# Nanobody substitutions against Pseudomonas L-ectoine synthase

Target, L-ectoine synthase: MFVRNKSDIEKTAHFVEWGAGTSHRLLTEKDGMGYTVCHTVVRAGTESLLHYRNHLEACYCIAGEGEIEDMEGNVYPIRPGDIYVLDQHDRHYLRGGKDQDLILVSVFNPPLKGDERHNLNDASGSAY

Starting nanobody, numbered sequentially along the chain: EVQLVESGGGLVQAGGSLRLSCVASGITIDDSSMAWYRQPPGNERDWVATIGHRLIRYADSVKGRFTVSRDNAKNTLYLQMNSLEPEDTATYYCWDDFNRIWGQGTLVTVSS

This is the structural model for those sequences.
């Protein structure tokens, strides 16, 4: 049993930042849980095209607002209390809100190693 | 290799205009989500504008003054900056979200 805070990982490789947001990977493969849990920020006014080929993902919105769009042009608003699920490794657009960041709890299975700087489709772009 | 190269920065008086360019090479930008960011001296990098698949958005501080656009034939992202203020002084970076790369930046200095 352990407790971990977001601040505990902010100076480690498990904190990843890109132009459109941040990812705090709070549980990773080495924790042995079979999944990863992240605190994810999608900044207001941003859009990313995402495709997690090796992991299923579910994201629960805890604050703010945004939207998700599939490759068929269907757009789904996301607000606190919503979960969206990428159960087919779905390629998708993810957008922060007009005026508010979209704040998510993101869950992956199988887990991430935690330091992924994914190539073209990773949420990780750069460090400060 | 994939590169983004910004240009068009310089010194301009308050109230003036500049047009920044970001030329992409090694990729096409036509369906990419592209953005402009700026880093004022001694500060963090701030979001300025996004041009994406289904949206064009601006930070509140630049709405009505800045316009983001792209020319797919020239593989180039633009930022038209009008009514410049001293607070707009920064290094401006373009960002390609699909390829997760930054340009090297172009300095804009707005004198009062």
């Amino acid at each position: 049993m352990f407790v971990r805070n977001k601040s505990d990982i902010e100076k480690t490789a498990h904190f990843v930042e890109w132009g459109a947001g941040t990812s705090h990977r709070l549980l990773t493969e080495k924790d042995g849980m079979g999944y990863t849990v992240c605190h994810t920020v999608v900044r207001a006014g941003t859009e990313s095209l995402l495709h997690y080929r090796n992991h299923l993902e579910a994201c629960y919105c805890i604050a703010g607002e945004g939207e998700i769009e599939d490759m068929e042009g269907n757009v789904y608003p996301i607000r606190p209390g919503d979960i969206y699920v990428l159960d087919q490794h779905d390629r998708h657009y993810l957008r922060g809100g007009k005026d508010q960041d979209l704040i998510l709890v993101s869950v992956f299975n199988p887990p991430l190693k935690g330091d992924e700087r994914h190539n073209l489709n990773d949420a990780s772009g750069s460090a400060y | 290799e994939v590169q983004l190269v910004e240009s068009g920065g310089g010194l301009v008086q308050a109230g003036g205009s500049l047009r920044l360019s970001c030329v992409a090479s090694g990729i096409t930008i036509d369906d990419s989500s592209m953005a402009w960011y700026r880093q004022p001296p001694g500060n963090e990098r701030d979001w300025v504008a996004t041009i994406g698949h289904r949206l064009i958005r601006y930070a509140d501080s630049v709405k009505g003054r800045f316009t983001v656009s792209r020319d797919n034939a020239k593989n180039t992202l633009y930022l038209q900056m009008n009514s410049l203020e001293p607070e707009d002084t920064a290094t401006y970076y373009c960002w390609d979200d699909f390829n997760r790369i930054w340009g090297q930046g172009t300095l804009v200095t707005v004198s009062s």

All structures, and the effect of each substitution on binding, were computed rather than measured.

## 1. F98→N

The F98→N mutant was predicted to bind far more strongly than the starting design. In CDR3, F98 had rested on target L49. The smaller, polar asparagine lay against target L120 instead, and binder N99 gained a hydrogen bond to target N121, suggesting a better seated loop. This mutant became the incumbent.

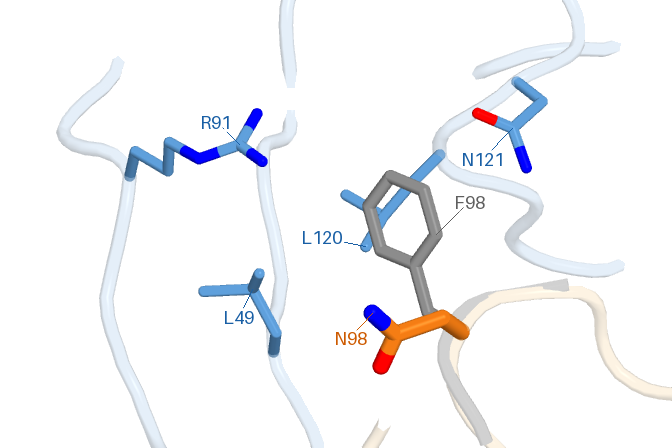
F98→N with target L49, L120 and N121, showing the old side chain in gray, the new in orange and target residues in blue. In every panel, a dashed line is a polar contact in that particular model; some don't hold up in repeat predictions, and the text doesn't count them.

## 2. T50→Q, W95→L, N98→I

Of the incumbent and this triple mutant, the better predicted binder was the incumbent, by far. T50 in CDR2 had hydrogen-bonded to the target's G45 backbone, while in CDR3, W95 had covered target W18 and G19 and N98 had met L120. No reliable pose emerged, and no single substitution could be blamed.

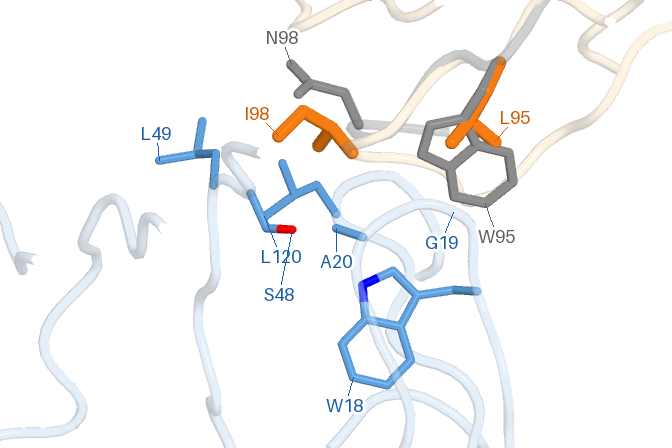
N98→I and W95→L laid onto the earlier pose, with target W18, G19 and L120.

## 3. H53→R

H53→R behaved in the model as a severely compromised binder. The CDR2 histidine had packed against and hydrogen-bonded to target Y93, with its backbone bonded to target E47. The longer, charged arginine may have fitted this arrangement poorly, but its pose was too uncertain to tell.

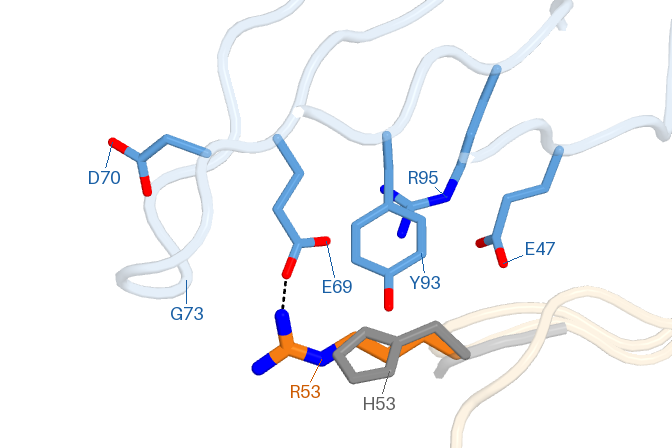
H53→R with target E47, E69 and Y93.

## 4. H53→R, R100→K

Predicted affinity after H53→R and R100→K was greatly reduced. R53 formed a salt bridge with target E69 but lacked histidine's hydrogen bond to Y93. In CDR3, K100 kept arginine's contact with target H118 and lost W18. Binder N98 and N99 also let go of target L120 and N121, so the salt bridge came with a looser CDR3.

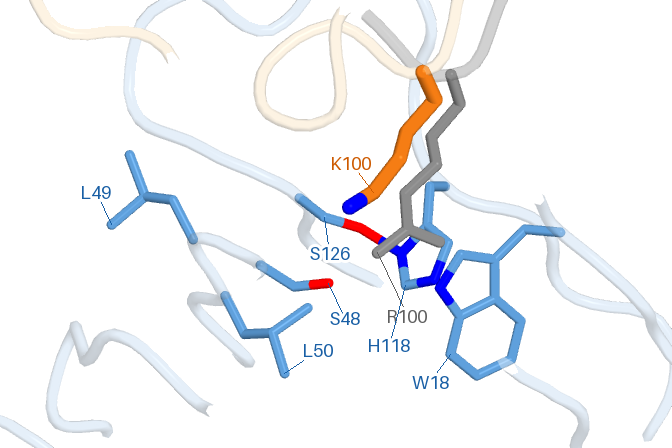
R100→K with target W18 and H118.

## 5. N98→R

With N98→R in place, the binder was expected to bind worse. Asparagine had packed on target L120, whereas arginine only grazed L120, D122 and A123. New hydrogen bonds from binder R57 and D97 to the target backbone did not compensate, and the long side chain seemed to lack a resting place.

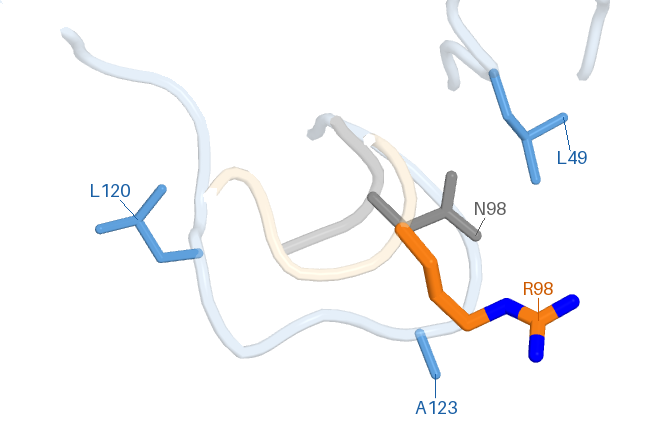
N98→R with target L49, L120 and A123.

## 6. S33→T, R54→K, R100→K

Mutant S33→T, R54→K, R100→K had sharply diminished predicted binding and no dependable pose. S33 in CDR1 had hydrogen-bonded to target E47, R54 in CDR2 had paired with target E69, and R100 had lain on target W18 and H118. Keeping the hydroxyl and both positive charges was not enough.

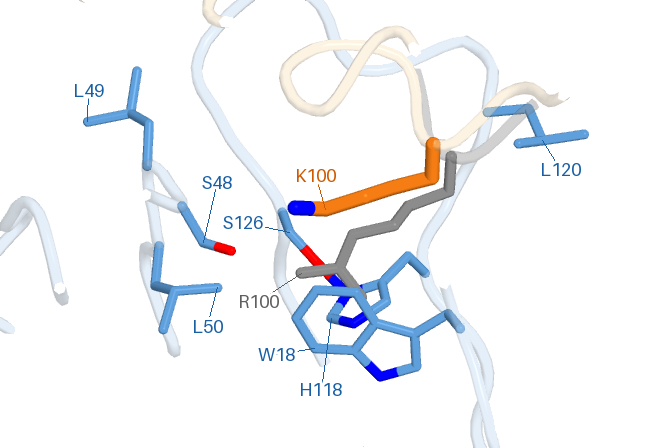
R100→K with target W18, H118 and L120.

## 7. T50→N, R57→Q, W95→Y

This mutant was predicted to be a far weaker binder than the incumbent. T50 and R57, both in CDR2, had engaged target G45, and W95 had covered target W18 and G19. Tyrosine offers less aromatic surface than tryptophan, but without a credible pose the cause stayed open.

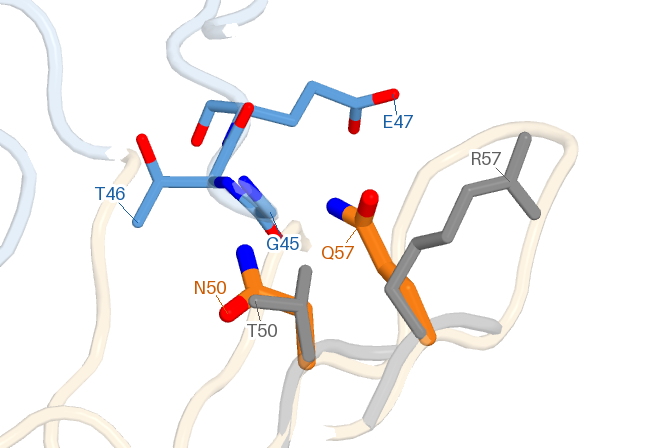
R57→Q and T50→N laid onto the earlier pose, with target G45, T46 and E47.

## 8. R100→K

Between the incumbent and the R100→K mutant, the prediction favored the incumbent. Lysine kept target H118 and traded W18 for S126. As in mutant 4, binder N98 and N99 lost target L120 and N121. In this pose, arginine's flat guanidinium group may have steadied CDR3 against the tryptophan.

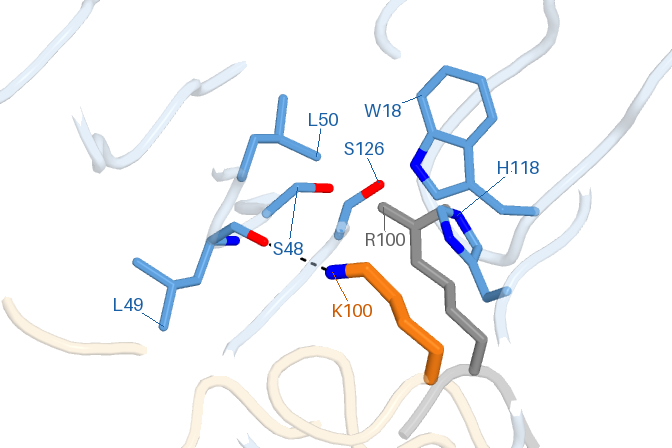
R100→K with target W18, H118 and S126.

## 9. T50→V, H53→Q, R100→G

This combination was modelled as a badly compromised binder, with no trustworthy pose. It removed the hydroxyl from T50, a partner of target G45, the H53 ring that had met target Y93, and the R100 side chain that had reached target W18 and H118. Any of these losses could have mattered.

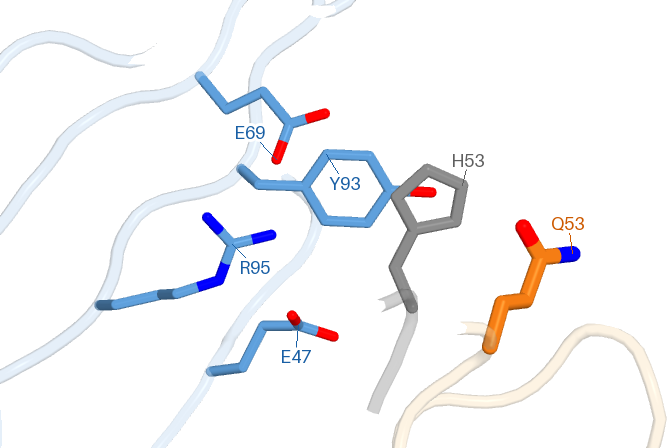
H53→Q laid onto the earlier pose, with target E47, E69 and Y93.

## 10. H53→R, N98→F

Computed affinity after H53→R and N98→F fell steeply, and the binder could not be placed with confidence. The pair replaced the histidine on target Y93 and the asparagine on target L120. Each substitution had already been disfavored alone, since N98→F reversed mutant 1.

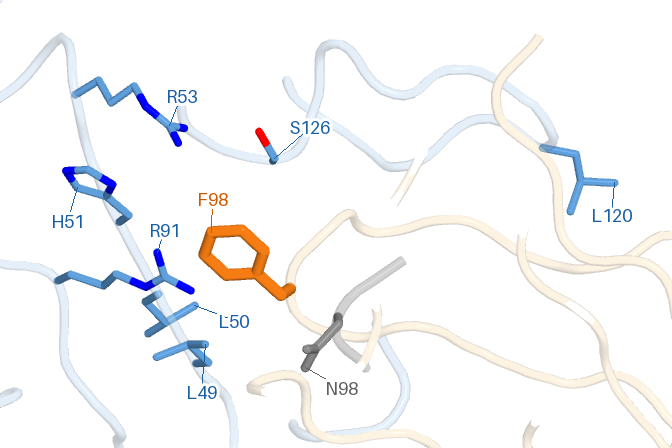
N98→F with target L49, R91 and L120.

## 11. S33→Y, R54→L, R57→Y

With these substitutions, the binder was expected to bind much worse. Tyrosines replaced the small serine at target E47 and the arginine at target G45, while leucine could not keep R54's salt bridge to target E69. Crowding and lost charge were both plausible causes, though no pose was firm enough to check.

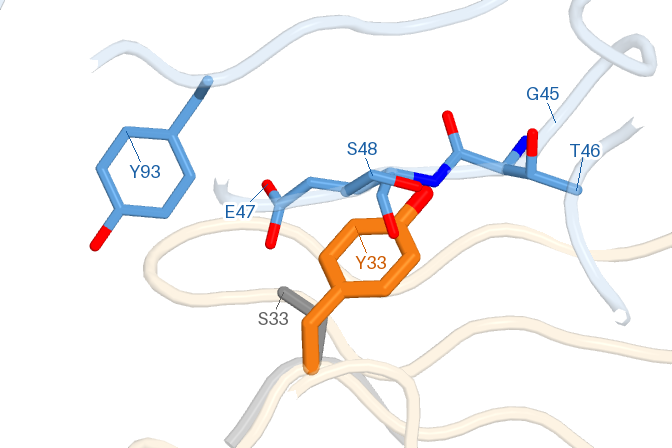
S33→Y laid onto the earlier pose, with target G45, E47 and S48.

## 12. S33→E, T50→A, R57→Y

This mutant's predicted binding was greatly diminished, and its pose was unresolved. Glutamate put a negative charge where S33 had bonded to the acidic target E47, inviting repulsion. T50 and R57 had both met target G45, so their replacement could also have contributed.

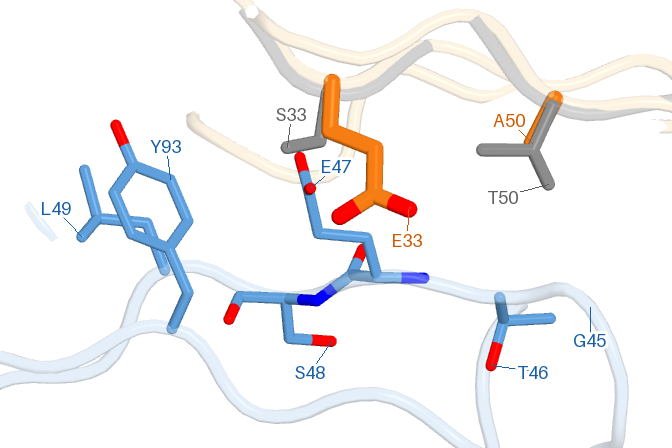
S33→E and T50→A laid onto the earlier pose, with target G45 and E47.

## 13. R57→G, R100→K

The R57→G, R100→K mutant was predicted to bind more strongly than the incumbent. G57 only brushed target G45, where arginine had packed, and the pose shifted. K100 left target W18 and H118 to hydrogen-bond with the L49 backbone. Binder R54 gained hydrogen bonds to target E47 and G73, and binder D60 moved away from the like-charged target D99. Binder Y37 and T50 lost their bonds to target G19 and G45.

Because R100→K alone had been unfavorable, removing the R57 side chain probably allowed a pose that suited lysine. Both substitutions were carried forward.

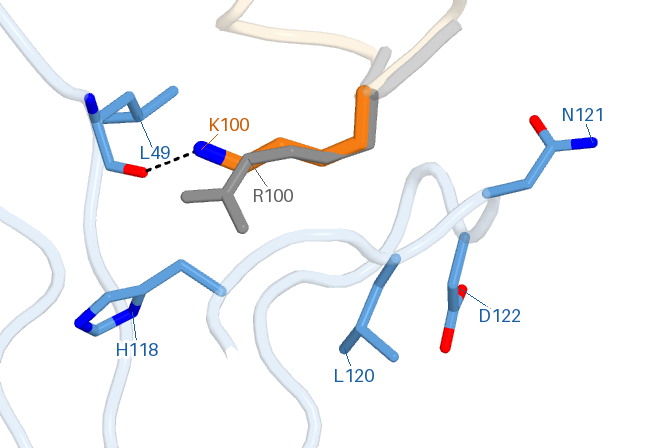
R100→K, with the old binder laid onto the new pose, beside target L49 and H118.

## 14. H53→Y, N98→V, I101→M

Of this mutant and the new incumbent, the incumbent was by far the better predicted binder. In the shifted pose, H53 had hydrogen-bonded to target E69, and N98 had packed on target L49 and bonded to Y93, a bond valine's side chain cannot make. I101 in CDR3 had no stable contact. The mutant gave no reliable pose to separate the effects.

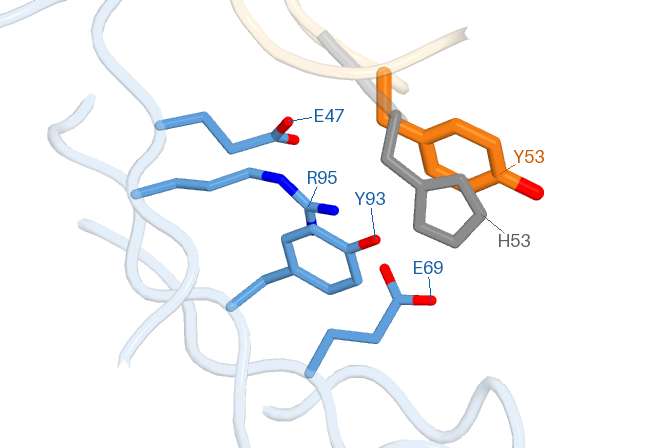
H53→Y with target E47, E69 and Y93.

## 15. H53→R, L55→M, I101→R

This mutant behaved in the model as an improved binder. R53 turned histidine's hydrogen bond with target E69 into a salt bridge and kept Y93, despite lying near the positive target R95. Binder R54 switched from target E69 to E67, giving each arginine its own glutamate. M55 in CDR2 kept leucine's contacts with target G45, T46 and R95, exchanging E47 for K98. R101 scarcely reached target A123.

H53→R had fared poorly before, so its acceptance here probably depended on the shifted pose or the accompanying substitutions. All three entered the incumbent.

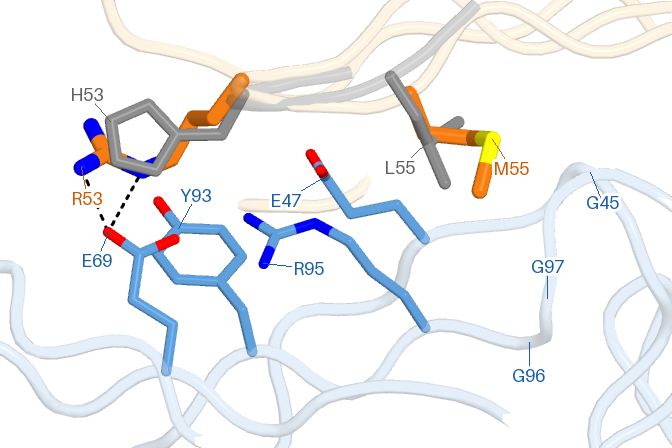
L55→M and H53→R with target G45, E69, Y93 and R95.

## 16. G52→N, I56→Y

Predicted affinity after G52→N and I56→Y was much reduced, with no convincing pose. G52 had made only slight contact with target E47, and the I56 backbone had hydrogen-bonded to target K98. Larger side chains may have distorted CDR2, which the old contacts alone could not establish.

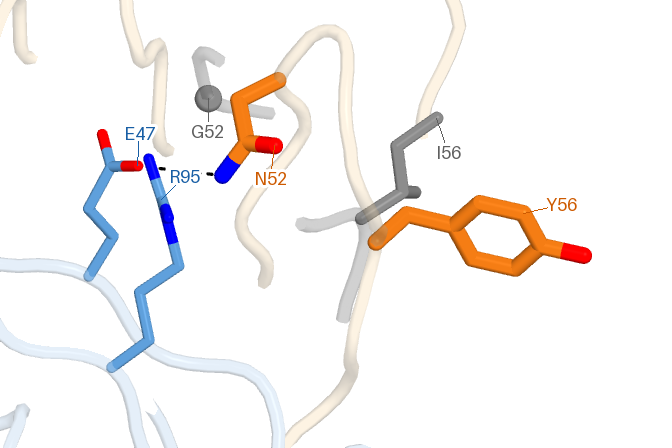
G52→N and I56→Y with target E47 and R95.

## 17. K100→G

With K100→G in place, the binder was expected to bind worse. Lysine had bonded to the target's L49 backbone and packed on G125, while glycine merely skimmed target N119 to A123. CDR3 appeared to have lost an anchor.

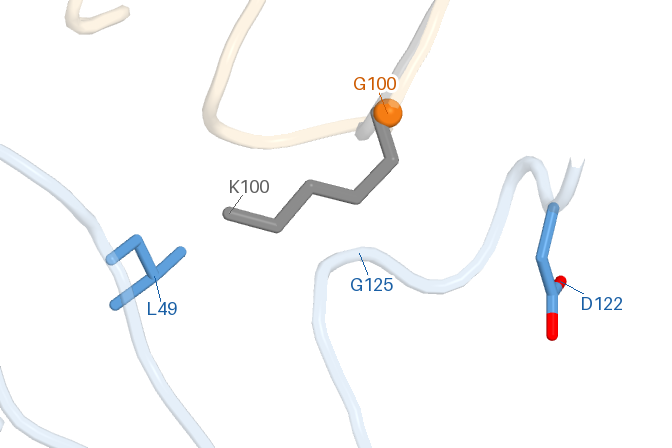
K100→G with target L49, D122 and G125.

## 18. N98→M

Mutant N98→M had diminished predicted binding. Asparagine had packed on target L49 and Y93 and hydrogen-bonded to the latter, but methionine hardly met either. As with phenylalanine and arginine, a larger side chain seemed a poorer fit than the compact amide.

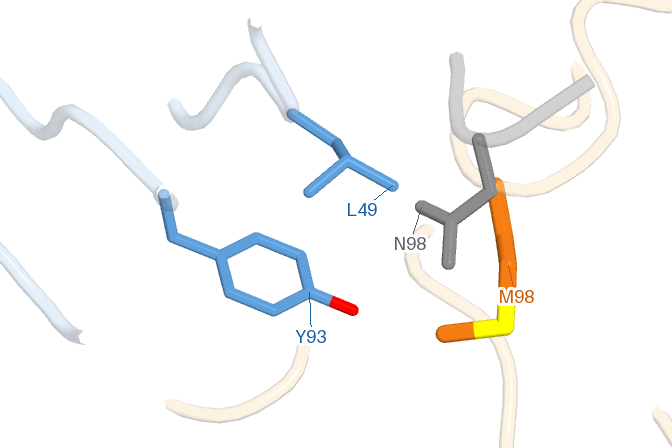
N98→M with target L49 and Y93.

## 19. T50→I, R54→K, R101→M

This mutant was predicted to bind far more weakly than the incumbent. I50 added target E47 to threonine's contact with T46, and M101 stayed as peripheral as arginine. K54 lost target V75 and paired with E69 instead of E67, while binder N98 stopped packing on target Y93. Leaving E67 unpaired may have been costly, although no substitution was isolated.

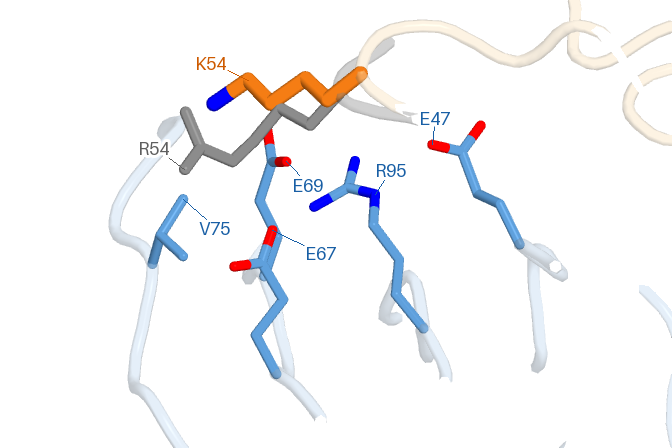
R54→K with target E67, E69 and V75.

## Best design and what the predictions favor

The best design was mutant 15, carrying H53→R, L55→M, R57→G, F98→N, R100→K and I101→R. Its modelled interface was confident, and it was predicted to bind far better than the start.

Final sequence: EVQLVESGGGLVQAGGSLRLSCVASGITIDDSSMAWYRQPPGNERDWVATIGRRMIGYADSVKGRFTVSRDNAKNTLYLQMNSLEPEDTATYYCWDDNNKRWGQGTLVTVSS

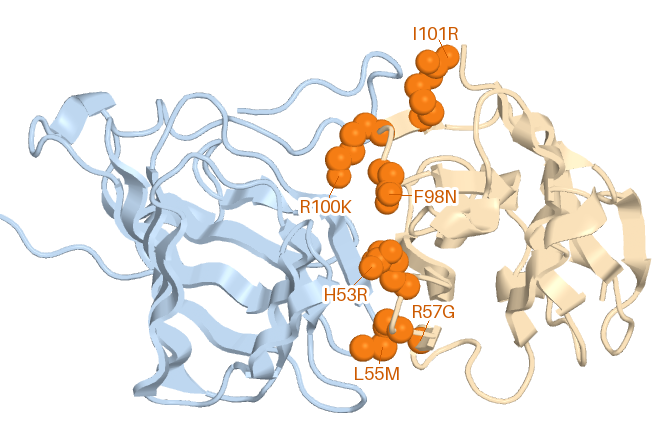
The final complex, with the target pale blue, the binder pale orange and side chains that differ from the start as orange spheres.

The predictions favored a binder whose CDR2 backbone hydrogen-bonded to target E47 and K98, with arginines at 53 and 54 paired to target E69 and E67. Binder S33 supplied a small hydroxyl for E47, while W47, T50 and M55 covered the target surface around G45 and T46. In CDR3, the clearest preference was a compact amide at 98, against target L49 and Y93. Lysine at 100 reached the target's L49 backbone, and binder W95 and W102 packed on target L120.

The predictions disfavored larger residues at binder position 98 and glycine at 100. Every mutant altering S33, T50, R54 or W95 also fared poorly, though always alongside other substitutions. R53 and K100 were each unfavorable alone in the earlier pose, and were favored only in designs that also had glycine at 57.